Student: The target is a bacterial response regulatory domain-containing protein: MAPENLKRILMVEDEPDIRTVAELALEAIGGFELTACESGQKALEQIGECRPQLIVLDVMMPCMDGPETLKAIRRLPGYATTPAVFMTAKVQSDEVQNYLALGAAGVIPKPFDPLTLADQIREIWNEACAIG

The starting nanobody, numbered sequentially, is: QVQLVESGGGLVQAGGSLRLSCAASGSIFSTSKMGWYRQAPGKQRELVAAISSSGLAIYADSVKGRFTISRDNAKNTVYLQMNSLKPGDTAVYYCNLIHKGPRRKSSYWGQGTQVTVSS

Backbone model:
């Protein structure tokens, strides 16, 4: 059985220029349907409309950080096991293990390369679907 | 419905310059992402440059520093300034418009313009 193709992504990133570049990379290069939100609160408001298959979260955000956002999303019906990817400037091995222990499917370092971001996300998705 | 018309291609000597233009019909240009792609014979189409509705741009590594994408929302036109052209830049160049509506994304392509760089 082939894994489901990744199409719909919800991304949460509070910095507007980073959000714009990621959106351009994921839509123009990756061909994804991206909903990009400025905060975890906005993501919770929009998630029912966009129905994402994968969630990308900046770790460090004011008020509601990435881990808090993931926990809140996973309490929603239908999202308890949705793959999530953290984006973070802190990619030392112990910090990466902490995010994986929170149930993230992967971690992407910041700054990210717009030319390869879509491939990195697709790889994480494929691995998450293979583990099942 | 959106139509995209590329222009500005042609034959140029290596080291020369060309400026491609892509005019978009309709009303969605100013809120859309625009891109330039190219395809050489026997190769897959590849991204050259893309620009957001607000003007932020990304470039393929092979063209960084030589090519510049820009847009003029008043004229519904995206441009690709190509400097220091090399024979490896020879390809058909395609304009792309991506529009994200309330419930769906739409993608439109032009018919392409040939760029040939001779040594």
């Amino acid at each position: 059985m082939a894994p489901e193709n990744l199409k719909r992504i919800l991304m949460v990133e509070d910095e507007p220029d980073i959000r714009t570049v990621a959106e351009l990379a994921l839509e123009a290069i990756g061909g994804f349907e991206l909903t990009a939100c400025e905060s975890g609160q906005k993501a919770l408001e929009q998630i029912g409309e966009c129905r994402p298959q994968l969630i990308v979260l900046d770790v460090m955000m004011p008020c509601m950080d990435g881990p808090e956002t993931l926990k809140a999303i996973r309490r929603l019906p239908g999202y308890a096991t949705t793959p999530a990817v953290f984006m973070t400037a802190k990619v030392q091995s112990d910090e990466v293990q902490n995010y994986l222990a929170l149930g993230a499917a992967g971690v992407i370092p910041k700054p990210f390369d717009p030319l390869t971001l879509a491939d990195q996300i697709r790889e994480i998705w494929n691995e998450a679907c293979a583990i099942g | 419905q959106v139509q995209l018309v590329e222009s500005g291609g042609g034959l140029v000597q290596a080291g020369g310059s060309l400026r491609l233009s892509c005019a978009a019909s309709g009303s969605i240009f100013s809120t859309s992402k625009m891109g330039w792609y190219r395809q050489a014979p026997g190769k897959q189409r590849e991204l050259v440059a893309a620009i957001s509705s607000s003007g932020l741009a990304i470039y393929a590594d092979s063209v960084k520093g030589r090519f510049t994408i820009s847009r003029d929302n008043a004229k519904n036109t995206v441009y690709l300034q190509m400097n220091s052209l090399k024979p490896g830049d020879t390809a058909v160049y395609y304009c792309n418009l991506i529009h994200k509506g309330p419930r769906r994304k739409s993608s439109y392509w032009g018919q392409g313009t040939q760029v040939t760089v001779s040594s």

Tutor: None of these binders has been made or tested; their structures and binding effects are all predictions.

Student: What happens if we mutate the binder's lysine 33 to phenylalanine, leucine 56 to alanine, tyrosine 59 to histidine and lysine 100 to tyrosine?

Tutor: This candidate is predicted to bind far worse, with no reliable placement on the target. Both lysines originally form salt bridges with target Glu27, so losing their charges may contribute.

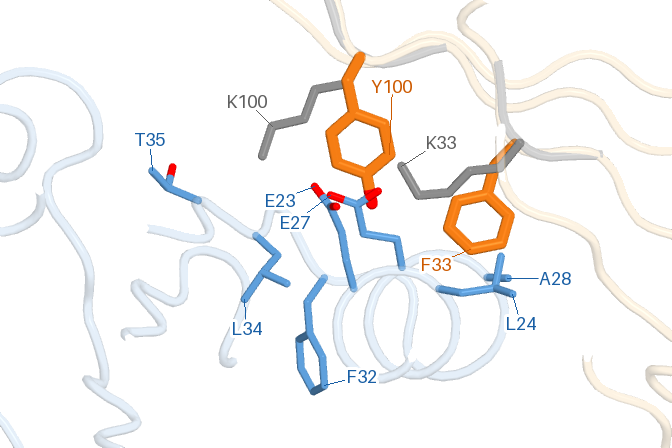
Lysine 33 to phenylalanine and lysine 100 to tyrosine are overlaid on the template's pose near target Glu27, with old side chains gray, new ones orange and target residues blue. Only one of the repeated predictions is pictured each time, with dashes for its possible hydrogen bonds; the text goes by what most predictions agree on, which may be fewer bonds.

Student: What about isoleucine 58 to valine alone?

Tutor: It comes out far behind in the prediction, without a dependable pose. In CDR2, Ile58 rests against target Leu24, Ile29 and Pro114. Valine, one carbon smaller, may fill that hydrophobic patch less well.

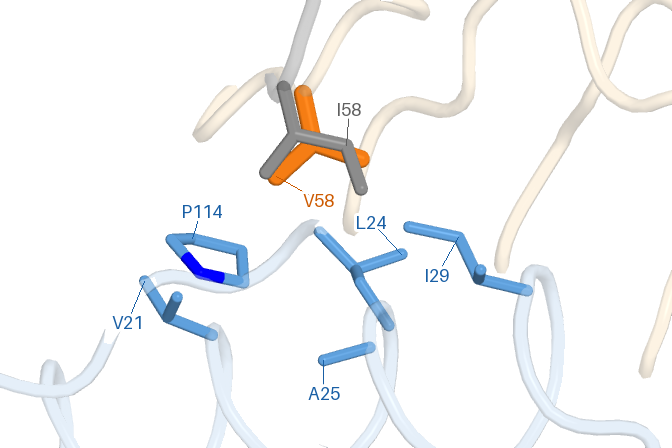
Isoleucine 58 to valine, near target Leu24, Ile29 and Pro114.

Student: And serine 52 to lysine with leucine 56 to serine?

Tutor: The pair is predicted to weaken binding greatly, leaving the pose uncertain. Lysine may crowd target Leu24, where Ser52 sits, while serine offers less surface than Leu56 to target Asp17 and Thr20.

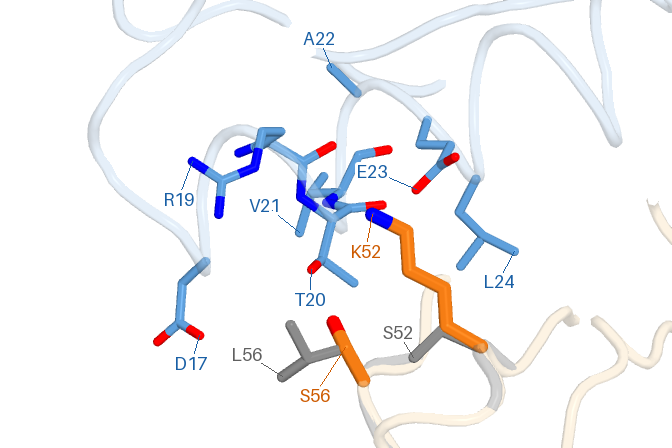
Serine 52 to lysine and leucine 56 to serine, overlaid on the template's pose near target Asp17, Thr20 and Leu24.

Student: How about leucine 56 to isoleucine and lysine 105 to arginine?

Tutor: This is expected to be a stronger binder and becomes the template, the design we build on. Ile56 still meets target Asp17 and Thr20. In CDR3, Arg105 trades lysine's hydrogen bond to the target's Phe32 backbone for light contacts. Binder Lys33 gains a salt bridge with target Glu23, and binder Ile98 settles against target Glu27. Neither mutation can be credited alone.

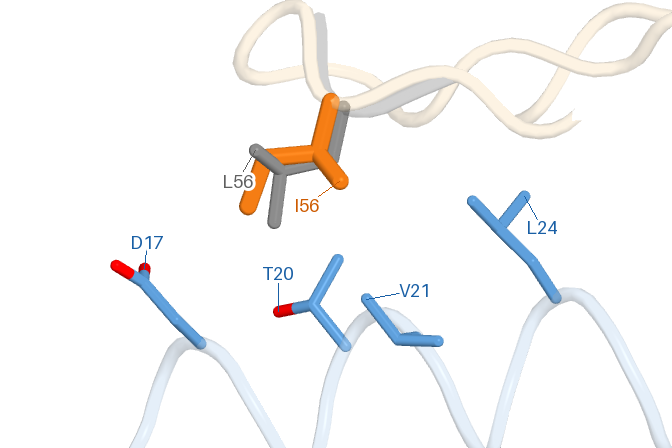
Leucine 56 to isoleucine, beside target Asp17 and Thr20.

Student: What of isoleucine 56 to valine, isoleucine 58 to arginine, tyrosine 59 to isoleucine and isoleucine 98 to methionine?

Tutor: That candidate is predicted to bind much worse, and no convincing complex emerges. Putting a charge where Ile58 meets the target's nonpolar Leu24 is one plausible cause.

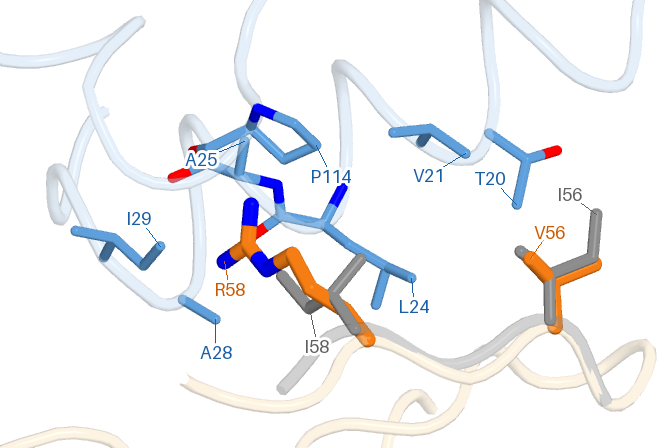
Isoleucine 58 to arginine and isoleucine 56 to valine, overlaid on the template's pose near target Thr20 and Leu24.

Student: Suppose we change alanine 50 to phenylalanine, serine 52 to isoleucine, isoleucine 56 to phenylalanine and arginine 105 to lysine?

Tutor: A far weaker binder is expected, with no trustworthy pose. Three CDR2 side chains grow beside the target helix bearing Thr20 and Leu24, possibly overcrowding it.

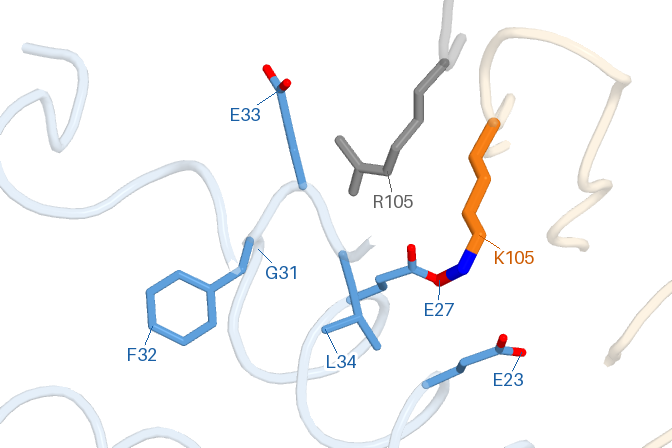
Arginine 105 to lysine, near target Gly31, Phe32 and Glu33.

Student: What does arginine 105 to proline do?

Tutor: Predicted binding is about the same, so the template keeps arginine. Proline leans on target Glu33, which arginine only grazes, and binder Ile98 gains contact with target Ala28. A positive charge at 105 seems dispensable.

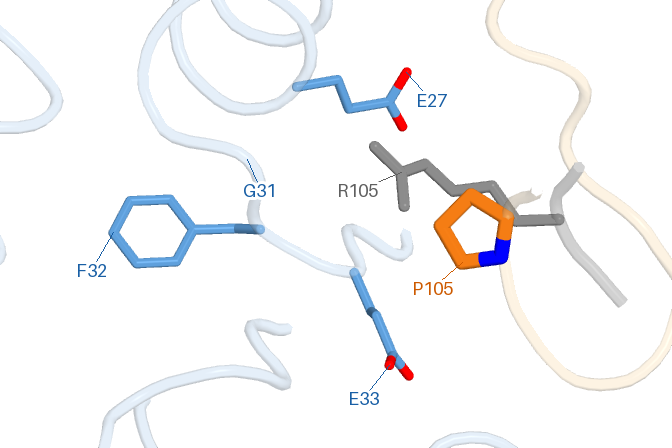
Arginine 105 to proline, beside target Glu33.

Student: And serine 52 to methionine with isoleucine 56 to arginine?

Tutor: They come out far behind in the prediction, with the placement unresolved. The template's residues lie against target Leu24, Asp17 and Thr20, where longer chains may not fit, even though arginine could in principle pair with aspartate.

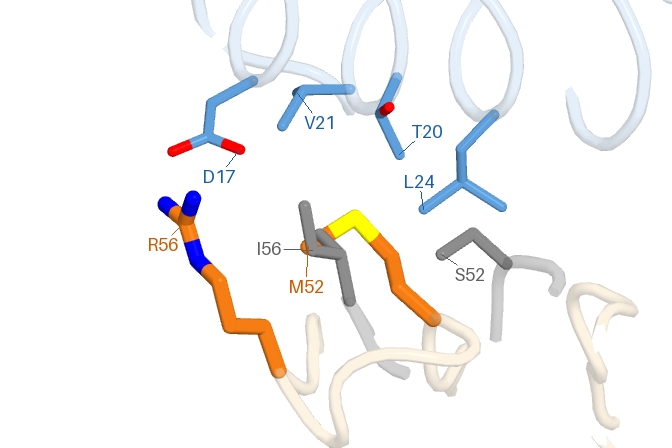
Serine 52 to methionine and isoleucine 56 to arginine, near target Asp17, Thr20 and Leu24.

Student: What about serine 52 to alanine?

Tutor: This mutation is predicted to strengthen binding and joins the template. Both residues contact target Leu24. Dropping the hydroxyl leaves a small nonpolar side chain, probably a better neighbor for leucine.

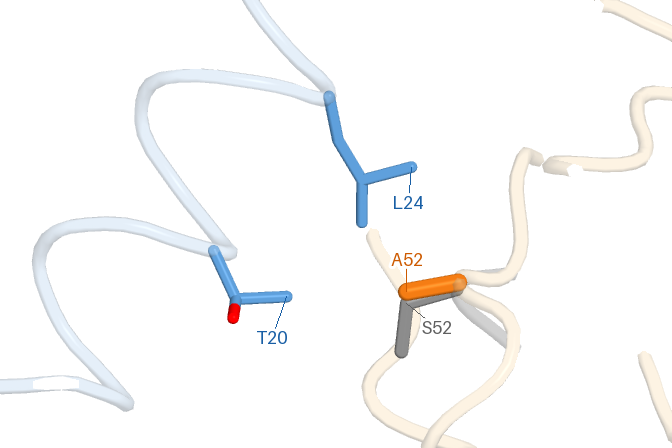
Serine 52 to alanine, beside target Thr20 and Leu24.

Student: How do alanine 57 to asparagine and tyrosine 59 to proline fare?

Tutor: They come out roughly level in the prediction and are not kept. Before and after, these positions merely brush target Leu24 and Leu115. Binder Ile58 gains contact with target Ile29 and Leu115 while binder Asp61 loses the latter, perhaps an even trade.

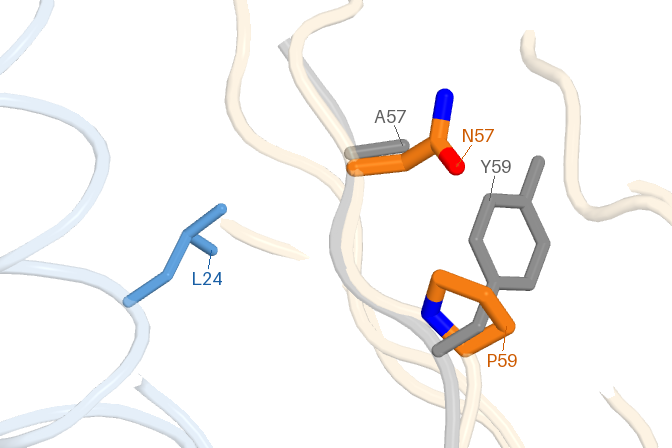
Alanine 57 to asparagine and tyrosine 59 to proline, with target Leu24.

Student: Consider isoleucine 58 to valine, tyrosine 59 to aspartate, isoleucine 98 to arginine and lysine 100 to arginine.

Tutor: This candidate is predicted to bind worse. Yet Val58 retains contact with target Leu24 and Pro114, positions 59 and 98 remain peripheral, and Arg100 adds a hydrogen bond to target Thr35. The contacts don't explain the decline.

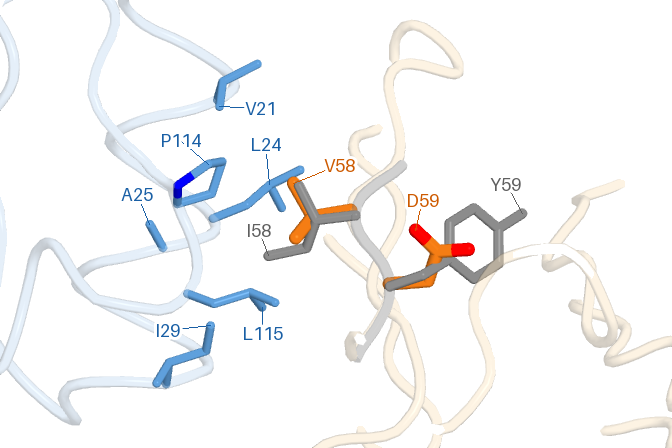
Isoleucine 58 to valine and tyrosine 59 to aspartate, near target Leu24, Pro114 and Leu115.

Student: And isoleucine 51 to leucine with alanine 52 to aspartate?

Tutor: It is expected to be a weaker binder. Position 51 still only skims target Leu24. Asp52 presses against target Thr20 as well as Leu24, and a charge beside leucine is probably costly.

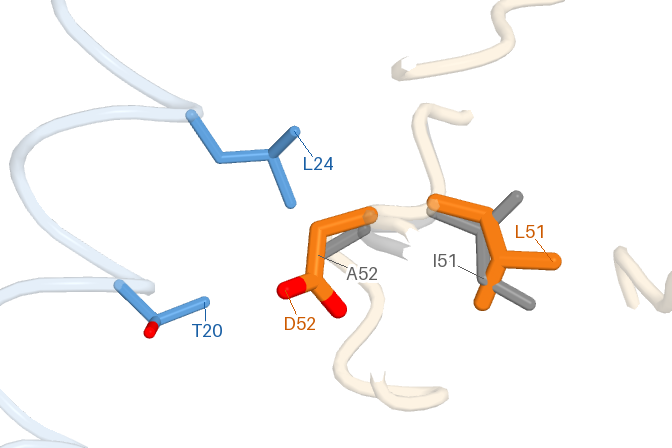
Isoleucine 51 to leucine and alanine 52 to aspartate, near target Thr20 and Leu24.

Student: What about serine 54 to leucine with tyrosine 59 to aspartate?

Tutor: Together they are predicted to weaken binding sharply. Position 54 loses its faint contact with target Thr20, while 59 stays marginal at target Leu115. Such small changes leave the drop unexplained.

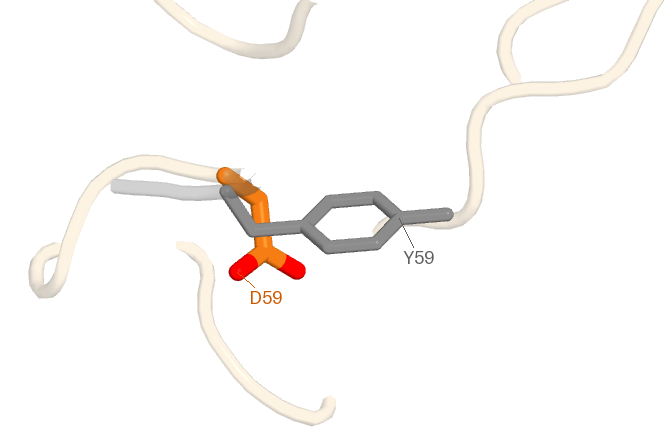
Tyrosine 59 to aspartate, with no target residue close enough to draw.

Student: Suppose we mutate isoleucine 51 to tyrosine and alanine 52 to phenylalanine?

Tutor: The prediction puts that far behind, with no credible pose. Ala52 sits against target Leu24, likely leaving little room for a ring, though replacing the peripheral Ile51 could also disturb the loop.

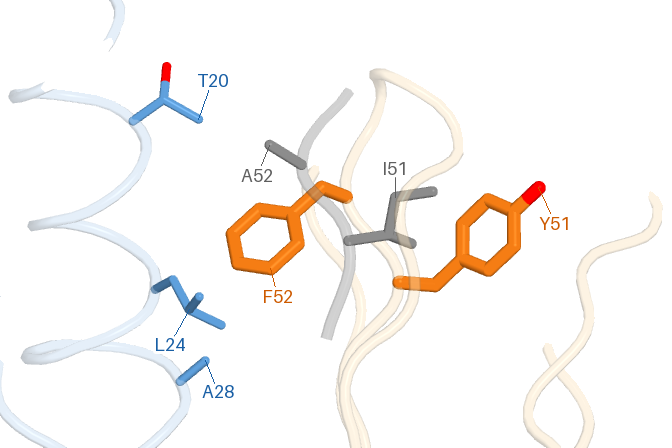
Isoleucine 51 to tyrosine and alanine 52 to phenylalanine, near target Thr20, Leu24 and Ala28.

Student: What of serine 54 to asparagine, lysine 100 to alanine, proline 102 to glycine and arginine 103 to aspartate?

Tutor: This candidate is predicted to bind better and becomes the template. Asn54 grazes target Thr20, as serine does. Ala100 gives up a hydrogen bond to the target's Leu34 backbone, and positions 102 and 103 have no lasting target contact either way. These contacts offer no clear reason for the gain.

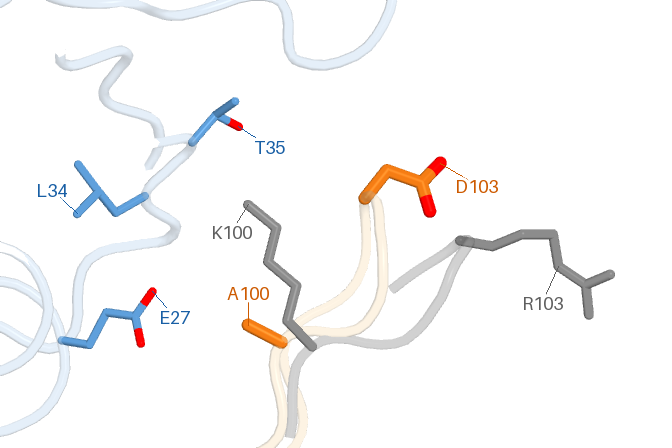
Lysine 100 to alanine and arginine 103 to aspartate, with target Glu27, Leu34 and Thr35.

Student: And isoleucine 56 to phenylalanine alone?

Tutor: It is expected to be a much weaker binder. The ring meets target Thr20 and Val21 instead of Asp17 and Thr20, suggesting that shape matters here beyond hydrophobicity.

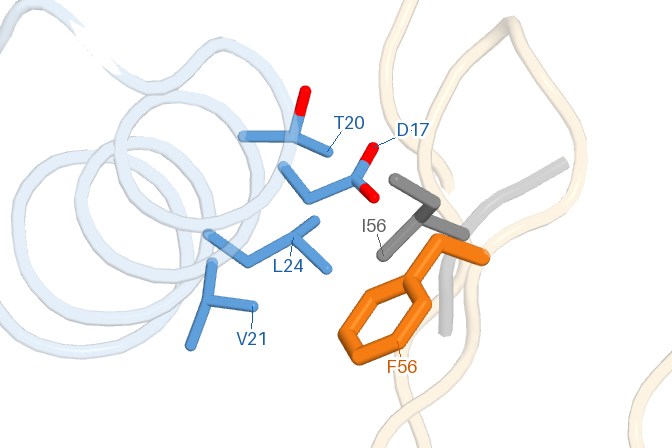
Isoleucine 56 to phenylalanine, near target Asp17, Thr20 and Val21.

Student: Which design leads overall?

Tutor: The current template, predicted to bind far better than the start: QVQLVESGGGLVQAGGSLRLSCAASGSIFSTSKMGWYRQAPGKQRELVAAIASNGIAIYADSVKGRFTISRDNAKNTVYLQMNSLKPGDTAVYYCNLIHAGGDRRSSYWGQGTQVTVSS

It carries Ala52, Asn54, Ile56, Ala100, Gly102, Asp103 and Arg105.

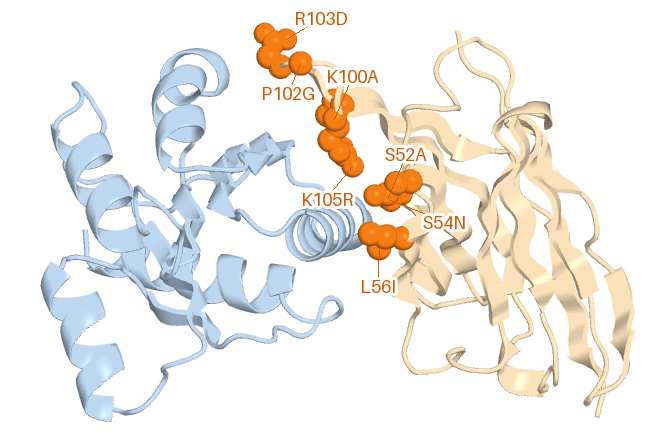
The final complex, with the target pale blue, the binder pale orange and side chains that differ from the start as orange spheres.

Student: So what does this target want from a binder?

Tutor: The predictions favor a positive charge at CDR1 position 33, where lysine pairs with target Glu23 and Glu27, alongside a closely fitted nonpolar CDR2. That means small Ala52 against target Leu24, branched Ile56 against target Asp17 and Thr20, and Ile58 against target Leu24 and Pro114.

In the framework, Tyr37 hydrogen-bonds to the target's Ala28 backbone, while Leu47 and Asp61 meet target Ile29 and Leu115, though no candidate varies them. In CDR3, Ile98 contacts target Ala28, and Arg105, where proline is also tolerated, contacts target Gly31 and Glu33.

The predictions disfavor phenylalanine at 56 and valine at 58. Less certainly, since those mutations come in groups, they also disfavor bulk or charge at 52, aspartate at 59 and losing Lys33.